A binder for this SRPBCC family protein from Actinomycetota faced a mixed chemical problem. The site combined aliphatic and aromatic side chains, which favor burial, with polar strand residues and loop arginines, which need water or a partner in its place.

The target sequence was: MPKGVTGPDASWNVWPLRILDGCREPLVDGAADLRGVWECYEGPMKGHVERTEQAGNRITITTGGLVHDMFCDGTLENGVNDTAGIGGRKIRVAARWNKGVHKLRPWNTVVAVTRRLDPESSDMIWRYGRRINRLRRLTEPPFDHPATRTAAEAAGTLPD

The starting minibinder, of 81 residues, was: GFRFSSSPEDVREFRRLVREFIREHLPGFDPEDYLPEEVVRAFLEDVRDEDLSDEELVRLYVAHLFAFMNLNPEEAIRRSQ

Backbone model:
Amino acid sequence: MPKGVTGPDASWNVWPLRILDGCREPLVDGAADLRGVWECYEGPMKGHVERTEQAGNRITITTGGLVHDMFCDGTLENGVNDTAGIGGRKIRVAARWNKGVHKLRPWNTVVAVTRRLDPESSDMIWRYGRRINRLRRLTEPPFDHPATRTAAEAAGTLPD
Amino acid sequence: GFRFSSSPEDVREFRRLVREFIREHLPGFDPEDYLPEEVVRAFLEDVRDEDLSDEELVRLYVAHLFAFMNLNPEEAIRRSQ
Repeated sequence: MPKGVTGPDASWNVWPLRILDGCREPLVDGAADLRGVWECYEGPMKGHVERTEQAGNRITITTGGLVHDMFCDGTLENGVNDTAGIGGRKIRVAARWNKGVHKLRPWNTVVAVTRRLDPESSDMIWRYGRRINRLRRLTEPPFDHPATRTAAEAAGTLPD
Repeated sequence: GFRFSSSPEDVREFRRLVREFIREHLPGFDPEDYLPEEVVRAFLEDVRDEDLSDEELVRLYVAHLFAFMNLNPEEAIRRSQ
């Protein structure tokens, strides 16, 4: 298990609840299937772990202390639906899919953080500017990996 | 705070402060990856009504950058202390 994979709803040590658990809407045309728990094994962010959920045009990217819950319609209004934020603030992003590439644009500027699948390896390629990170998939849905279980699941109060 | 508007002069000065902060406190990060003028300007417009010191603004900007990359912004803040 990678170190630092934690993040309860208000802290870094337990994963927050899955937002899209039970949602069955098929992924929209143009979306890649990024669902899973991913570990960065190469690049500046080596050791980073994140969980990605998707249903339809919605994607939720979760790591310790952060939940980025986005409807990928290219607008600022729907680009942030976080259940957690930075110091009580929400980030301002616009998200969209472009030919299998998830693009997150801070304040809808031309600058983008991108995530895509490498078709040859099925690694996720995560890019910001000149920095490129490669992530390997640790799990697929359903997200039953012990390191990503929420506090409620660990206590047995919600289904696995 | 009010000390920084989204004017070109203020954007340049704020970028300088952020660059210095990253070089000093986050040596594993290349500052030039984190200073696109469009993003800095948008940040300064977004926080224009906040009553924050220069140091608080710089830390908040860096926290936003880490958050955009789905990384722990509190780690960036702690490293600055």

All structures and binding outcomes here were predicted from a modeled interface, and none was measured. Each variant was made from the best design so far, called the parent.

The first variant changed histidine 64 to arginine and asparagine 70 to isoleucine. His64, in helix 3, had lain against target Ile86, Ile91 and Trp107, while loop residue Asn70 had hydrogen-bonded to target Glu50 and His68. Predicted binding worsened sharply. No reliable bound arrangement emerged, perhaps because a charge met a nonpolar patch while polar groups lost their partner.

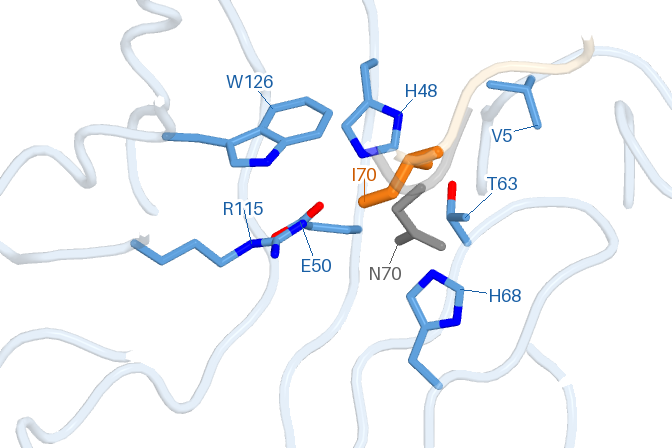
Asparagine 70 to isoleucine, with the old side chain gray, the new one orange, and target residues including Glu50, Thr63 and His68 blue. Here and below, any dashes link polar atoms that lie close in one sampled model; only those that persist from model to model count as bonds in the text.

Next came aspartate 33 to asparagine and leucine 65 to isoleucine. Loop residue Asp33 had formed salt bridges with target Arg130 and Arg131, whereas Leu65 had grazed target Tyr128. For this binder, the pair was predicted to hinder binding severely. The complex became uncertain, plausibly through loss of the negative charge.

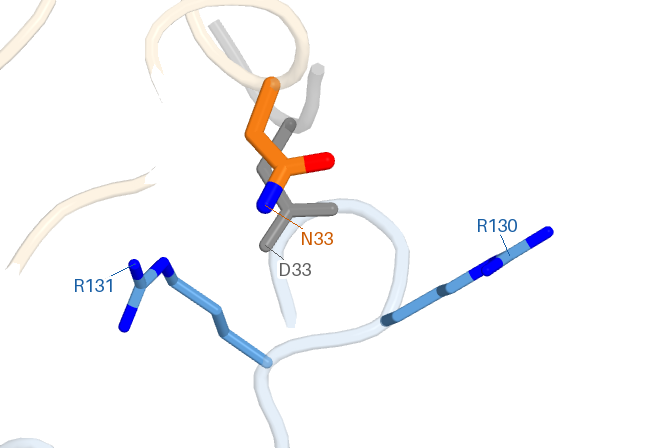
Aspartate 33 to asparagine, beside target Arg130 and Arg131.

Another variant changed glutamate 32 to aspartate, tyrosine 34 to arginine, glutamate 50 to methionine and phenylalanine 68 to methionine. Glu32 had lacked a steady partner, but Tyr34 had touched target Tyr128, binder Glu50 had paired with target Arg89, and Phe68 had nestled among target Ile91, Val93, Pro106 and Trp107. These changes were expected to lower affinity greatly. The binder could not be placed confidently, and the aromatic and ionic losses could not be separated.

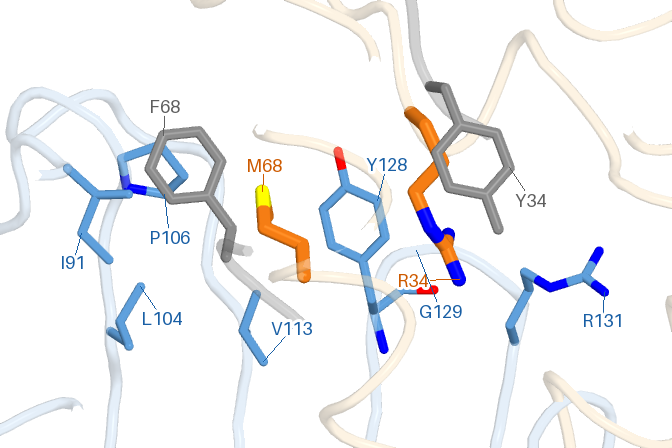
Phenylalanine 68 to methionine and tyrosine 34 to arginine, with target Ile91, Pro106 and Tyr128.

Aspartate 46 to glutamate was combined with methionine 69 to leucine. Asp46, in helix 2, had paired with target Arg92 and touched Trp107; Met69, in helix 3, had met target Tyr128. Computed binding improved, and this variant became the parent. Those contacts persisted, while binder Asn70 and Asn72 gained hydrogen bonds to target His48 and Trp12, respectively. Either glutamate's reach or leucine's lower flexibility may have helped.

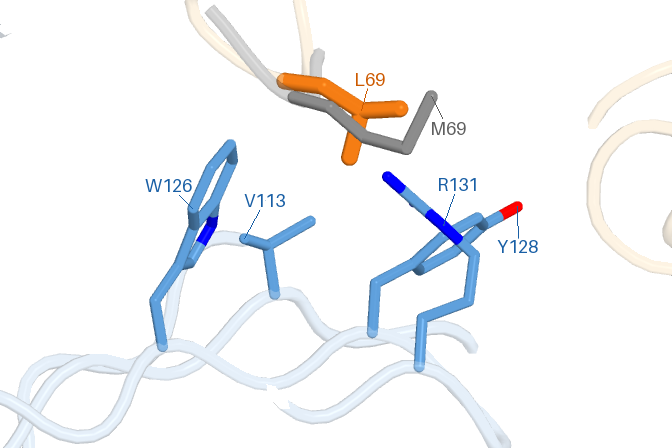
Methionine 69 to leucine, near target Val113, Trp126 and Tyr128.

The following variant changed phenylalanine 29 to leucine, aspartate 33 to asparagine, leucine 60 to tryptophan and phenylalanine 66 to alanine. On the target, the old residues had met Met45, the Arg130 region, Arg89 and, faintly, Leu66, respectively. The set was predicted to hinder binding severely. No dependable complex resulted, again casting suspicion on neutralizing Asp33 without isolating it.

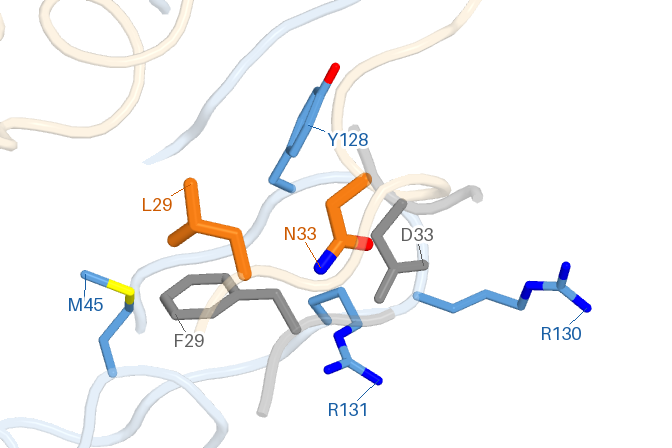
Aspartate 33 to asparagine and phenylalanine 29 to leucine, with target Met45, Arg130 and Arg131.

Phenylalanine 29 to tyrosine accompanied valine 39 to phenylalanine, aspartate 49 to lysine and histidine 64 to tyrosine. Phe29 had touched target Met45, Val39 target Trp107 and Val111, and His64 target Ile91 and Trp107; Asp49 had no lasting contact. The changes were expected to raise affinity, and all were carried forward. Phe39 met target Pro106 and Trp107, Tyr64 added target Ile86 and Arg89, and neither Tyr29 nor Lys49 engaged steadily. The larger rings probably covered more nonpolar surface.

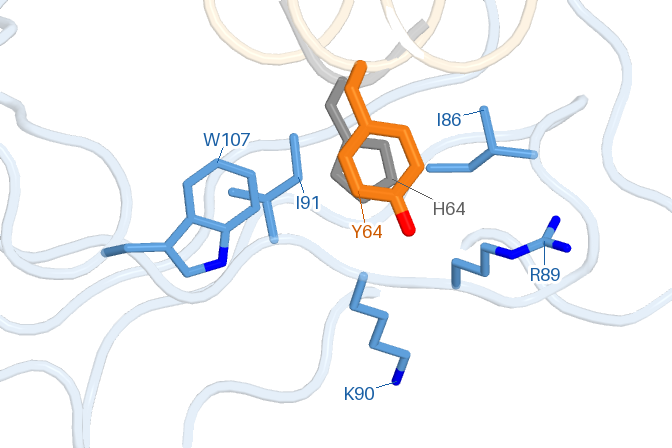
Histidine 64 to tyrosine, among target Ile86, Arg89, Ile91 and Trp107.

Tyrosine 34 to methionine replaced a ring that now only brushed target Tyr128 and Arg131. Predicted binding held about level, and the parent was retained. The binder shifted and Met34 found no steady partner, suggesting that the ring had contributed little in this arrangement.

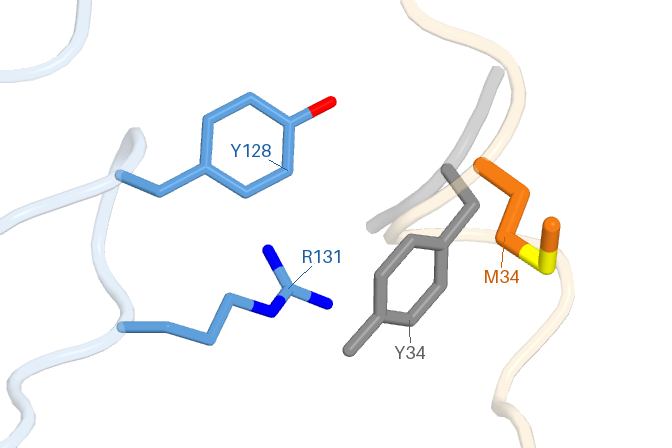
Tyrosine 34 to methionine, near target Tyr128 and Arg131.

Arginine 12 to glutamate came with phenylalanine 68 to isoleucine and proline 73 to leucine. Arg12 had made no persistent contact, Phe68 had lain against target residues including Leu104, Pro106 and Val113, and Pro73 had touched target Trp12. For this binder, the trio was predicted to help binding, giving a new parent. Of the new residues only Ile68 engaged, meeting target Val93 and Val113. The binder resettled, bringing its Asp33 and Tyr34 onto target Pro44 and Met45, a move that the smaller residue at 68 may have allowed.

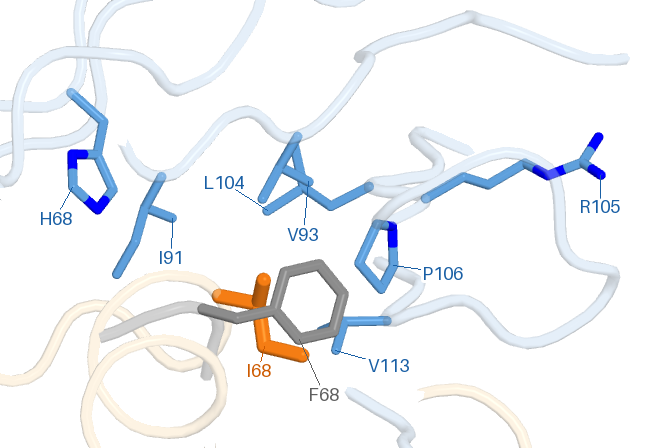
Phenylalanine 68 to isoleucine, among target Val93, Pro106 and Val113.

The next variant changed aspartate 33 to tyrosine, alanine 63 to valine, asparagine 70 to leucine and glutamate 75 to aspartate. Asp33 had paired with target Arg131, and Asn70 had contacted target Ile61, Thr63 and His68; Ala63 and Glu75 had skimmed target Ile91 and Ala10. Affinity was expected to fall steeply. Placement became unreliable, possibly because two polar anchors were replaced at once.

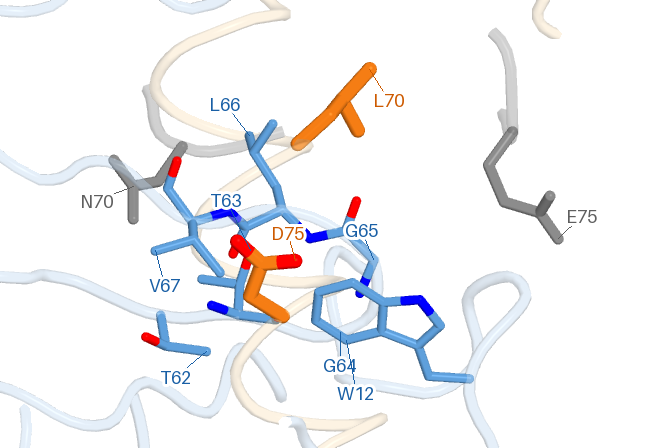
Asparagine 70 to leucine and glutamate 75 to aspartate, with target Trp12, Thr63 and Leu66.

Phenylalanine 39 to alanine altered the helix 2 residue that had spanned target Val111, Ala112, Val113 and Tyr128. Computed binding worsened greatly. Ala39 touched only target Trp107, and the binder moved, losing contacts with target Pro44 and Met45. A methyl group apparently could not fill the ring's space.

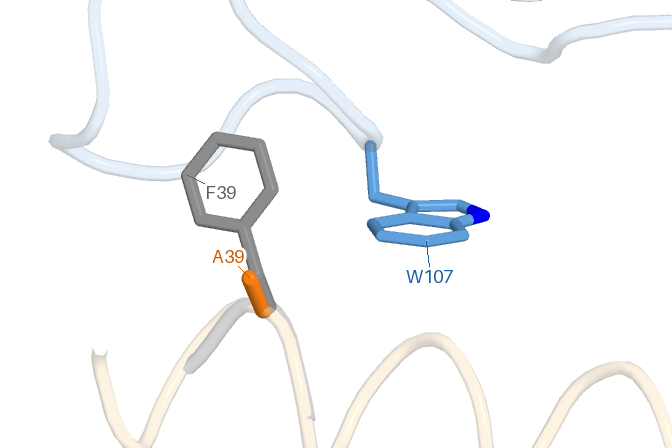
Phenylalanine 39 to alanine, beside target Trp107.

Phenylalanine 39 to isoleucine, at that same patch, was paired with asparagine 70 to glycine, which faced target Ile61, Thr63 and His68. The pair was predicted to hinder binding. In a shifted complex, Ile39 met target Pro106, Thr109 and Val111, while Gly70 made only glancing contacts. The setback was smaller than with alanine, suggesting that isoleucine's bulk partly stood in for the ring.

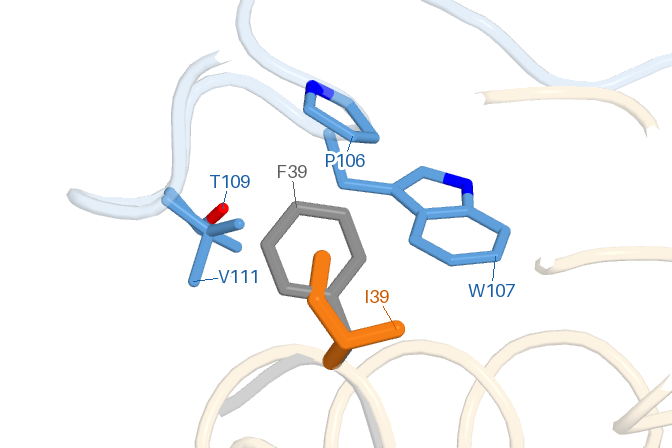
Phenylalanine 39 to isoleucine, near target Pro106, Thr109 and Val111.

Aspartate 33 to proline joined leucine 69 to proline and arginine 79 to glutamate. Asp33 and Arg79 had formed salt bridges with target Arg131 and Asp9, and Leu69 had rested on target Val113, Trp126 and Tyr128. These changes were expected to lower affinity drastically. No trustworthy complex emerged; proline may have distorted helix 3, and neither salt bridge remained possible.

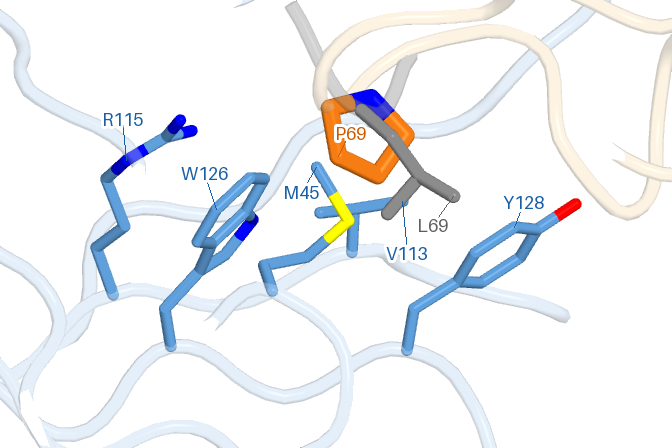
Leucine 69 to proline, near target Val113, Trp126 and Tyr128.

Leucine 69 to valine, made alone, concerned the same largely aromatic patch. Predicted binding worsened sharply. The binder shifted, and Val69 kept only target Tyr128, losing Val113 and Trp126. Valine was probably too short, and its branching near the backbone also suits a helix less well.

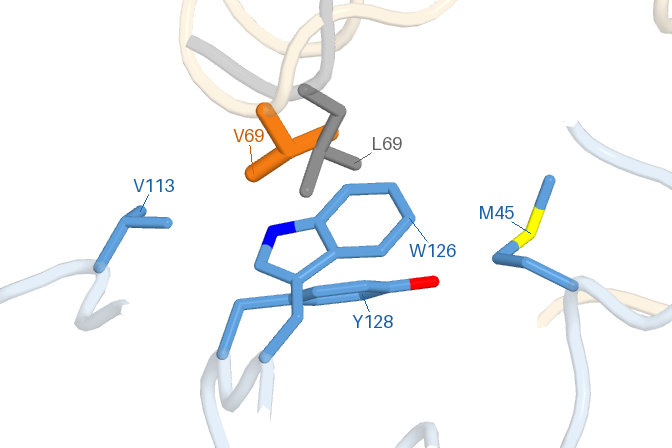
Leucine 69 to valine, with target Met45, Val113, Trp126 and Tyr128.

A further variant changed aspartate 33 to asparagine, tyrosine 34 to serine, phenylalanine 39 to glutamine and leucine 71 to serine. Asp33 had paired with target Arg131, Tyr34 and Leu71 had shared target Met45, and Phe39 had covered the target's Val111 patch. For this binder, the set was predicted to hinder binding severely. Its position became uncertain, as might follow from losing a charge and much hydrophobic surface together.

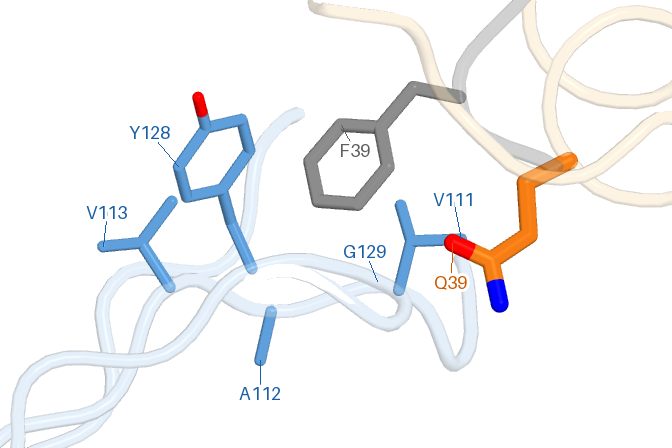
Phenylalanine 39 to glutamine, among target Val111, Val113 and Tyr128.

Alanine 67 to valine came with isoleucine 68 to valine, leucine 71 to phenylalanine and asparagine 72 to tryptophan. The backbone of Ala67 had hydrogen-bonded to target His68, and Asn72 to the backbone of target Gly65; Ile68 had touched target Val93 and Val113, and Leu71 target Met45. Affinity was expected to drop greatly. In the displaced binder, Val67, Val68 and Phe71 met target Ile91, Pro106 and Met45, respectively, and Trp72 lacked a steady partner. Lost hydrogen bonds and shallower packing were both plausible causes.

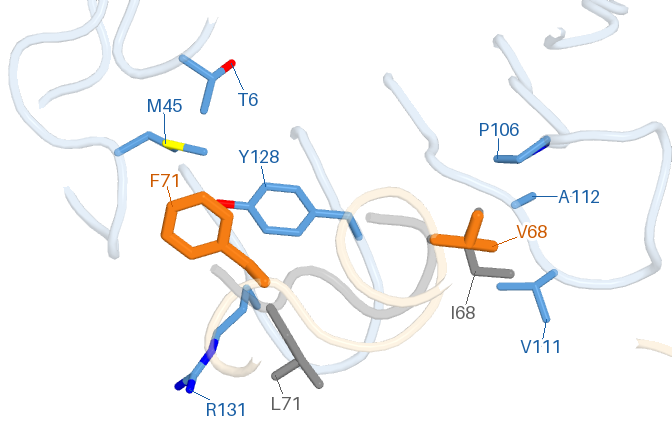
Isoleucine 68 to valine and leucine 71 to phenylalanine, with target Met45 and Pro106.

Tyrosine 34 to phenylalanine removed the hydroxyl from a ring lying on target Met45. Computed binding improved, and the change was kept. Phe34 stayed on Met45, while binder Glu46 gained a salt bridge to target Arg89 and binder Asp33 lost its bridge to target Arg131. The contacts gave no clear explanation, although a plain ring may have been easier to bury.

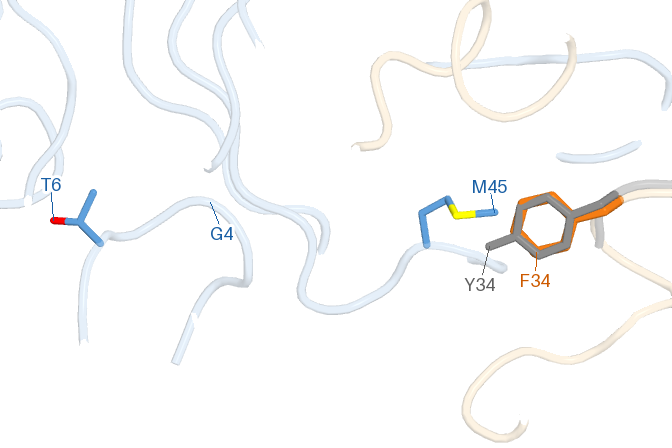
Tyrosine 34 to phenylalanine, near target Gly4, Thr6 and Met45.

This variant was the best overall, with predicted binding far better than at the start. Its sequence was: GFRFSSSPEDVEEFRRLVREFIREHLPGYDPEDFLPEEFVRAFLEEVRKEDLSDEELVRLYVAYLFAILNLNLEEAIRRSQ

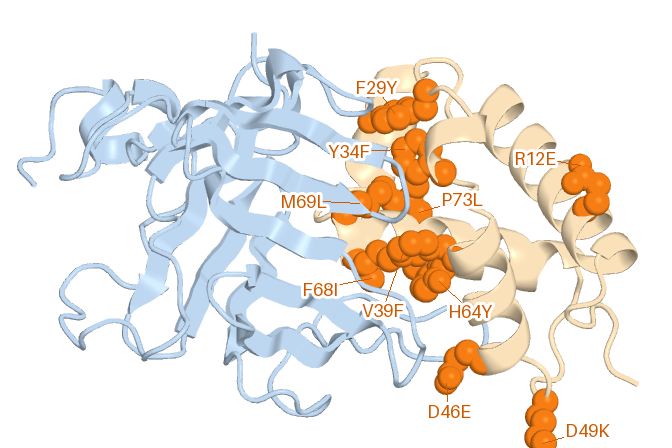
The final complex, with the target pale blue, the binder pale orange, and side chains that differ from the start as orange spheres.

The predictions favored a closely fitted hydrophobic center on the binder: phenylalanine at 39 against target Val111 and Tyr128, leucine at 69 reaching target Val113 and Trp126, and phenylalanine at 34 on target Met45. Single changes supported each of these. Tyrosine at 64 beside target Trp107 and isoleucine at 68 on target Val93 were favored only in company with other changes.

Around that center, the favored designs kept aspartate at 33 near the target's arginine loop, acidic residues at 46 and 50 facing target Arg89, and hydrogen-bonding asparagines at 70 and 72, though none was tested alone. The predictions argued against shrinking binder residues 39 or 69 and, less certainly, against replacing Asp33 or Asn70, placing proline in helix 3, or exchanging hydrophobic contacts for charged or small polar side chains.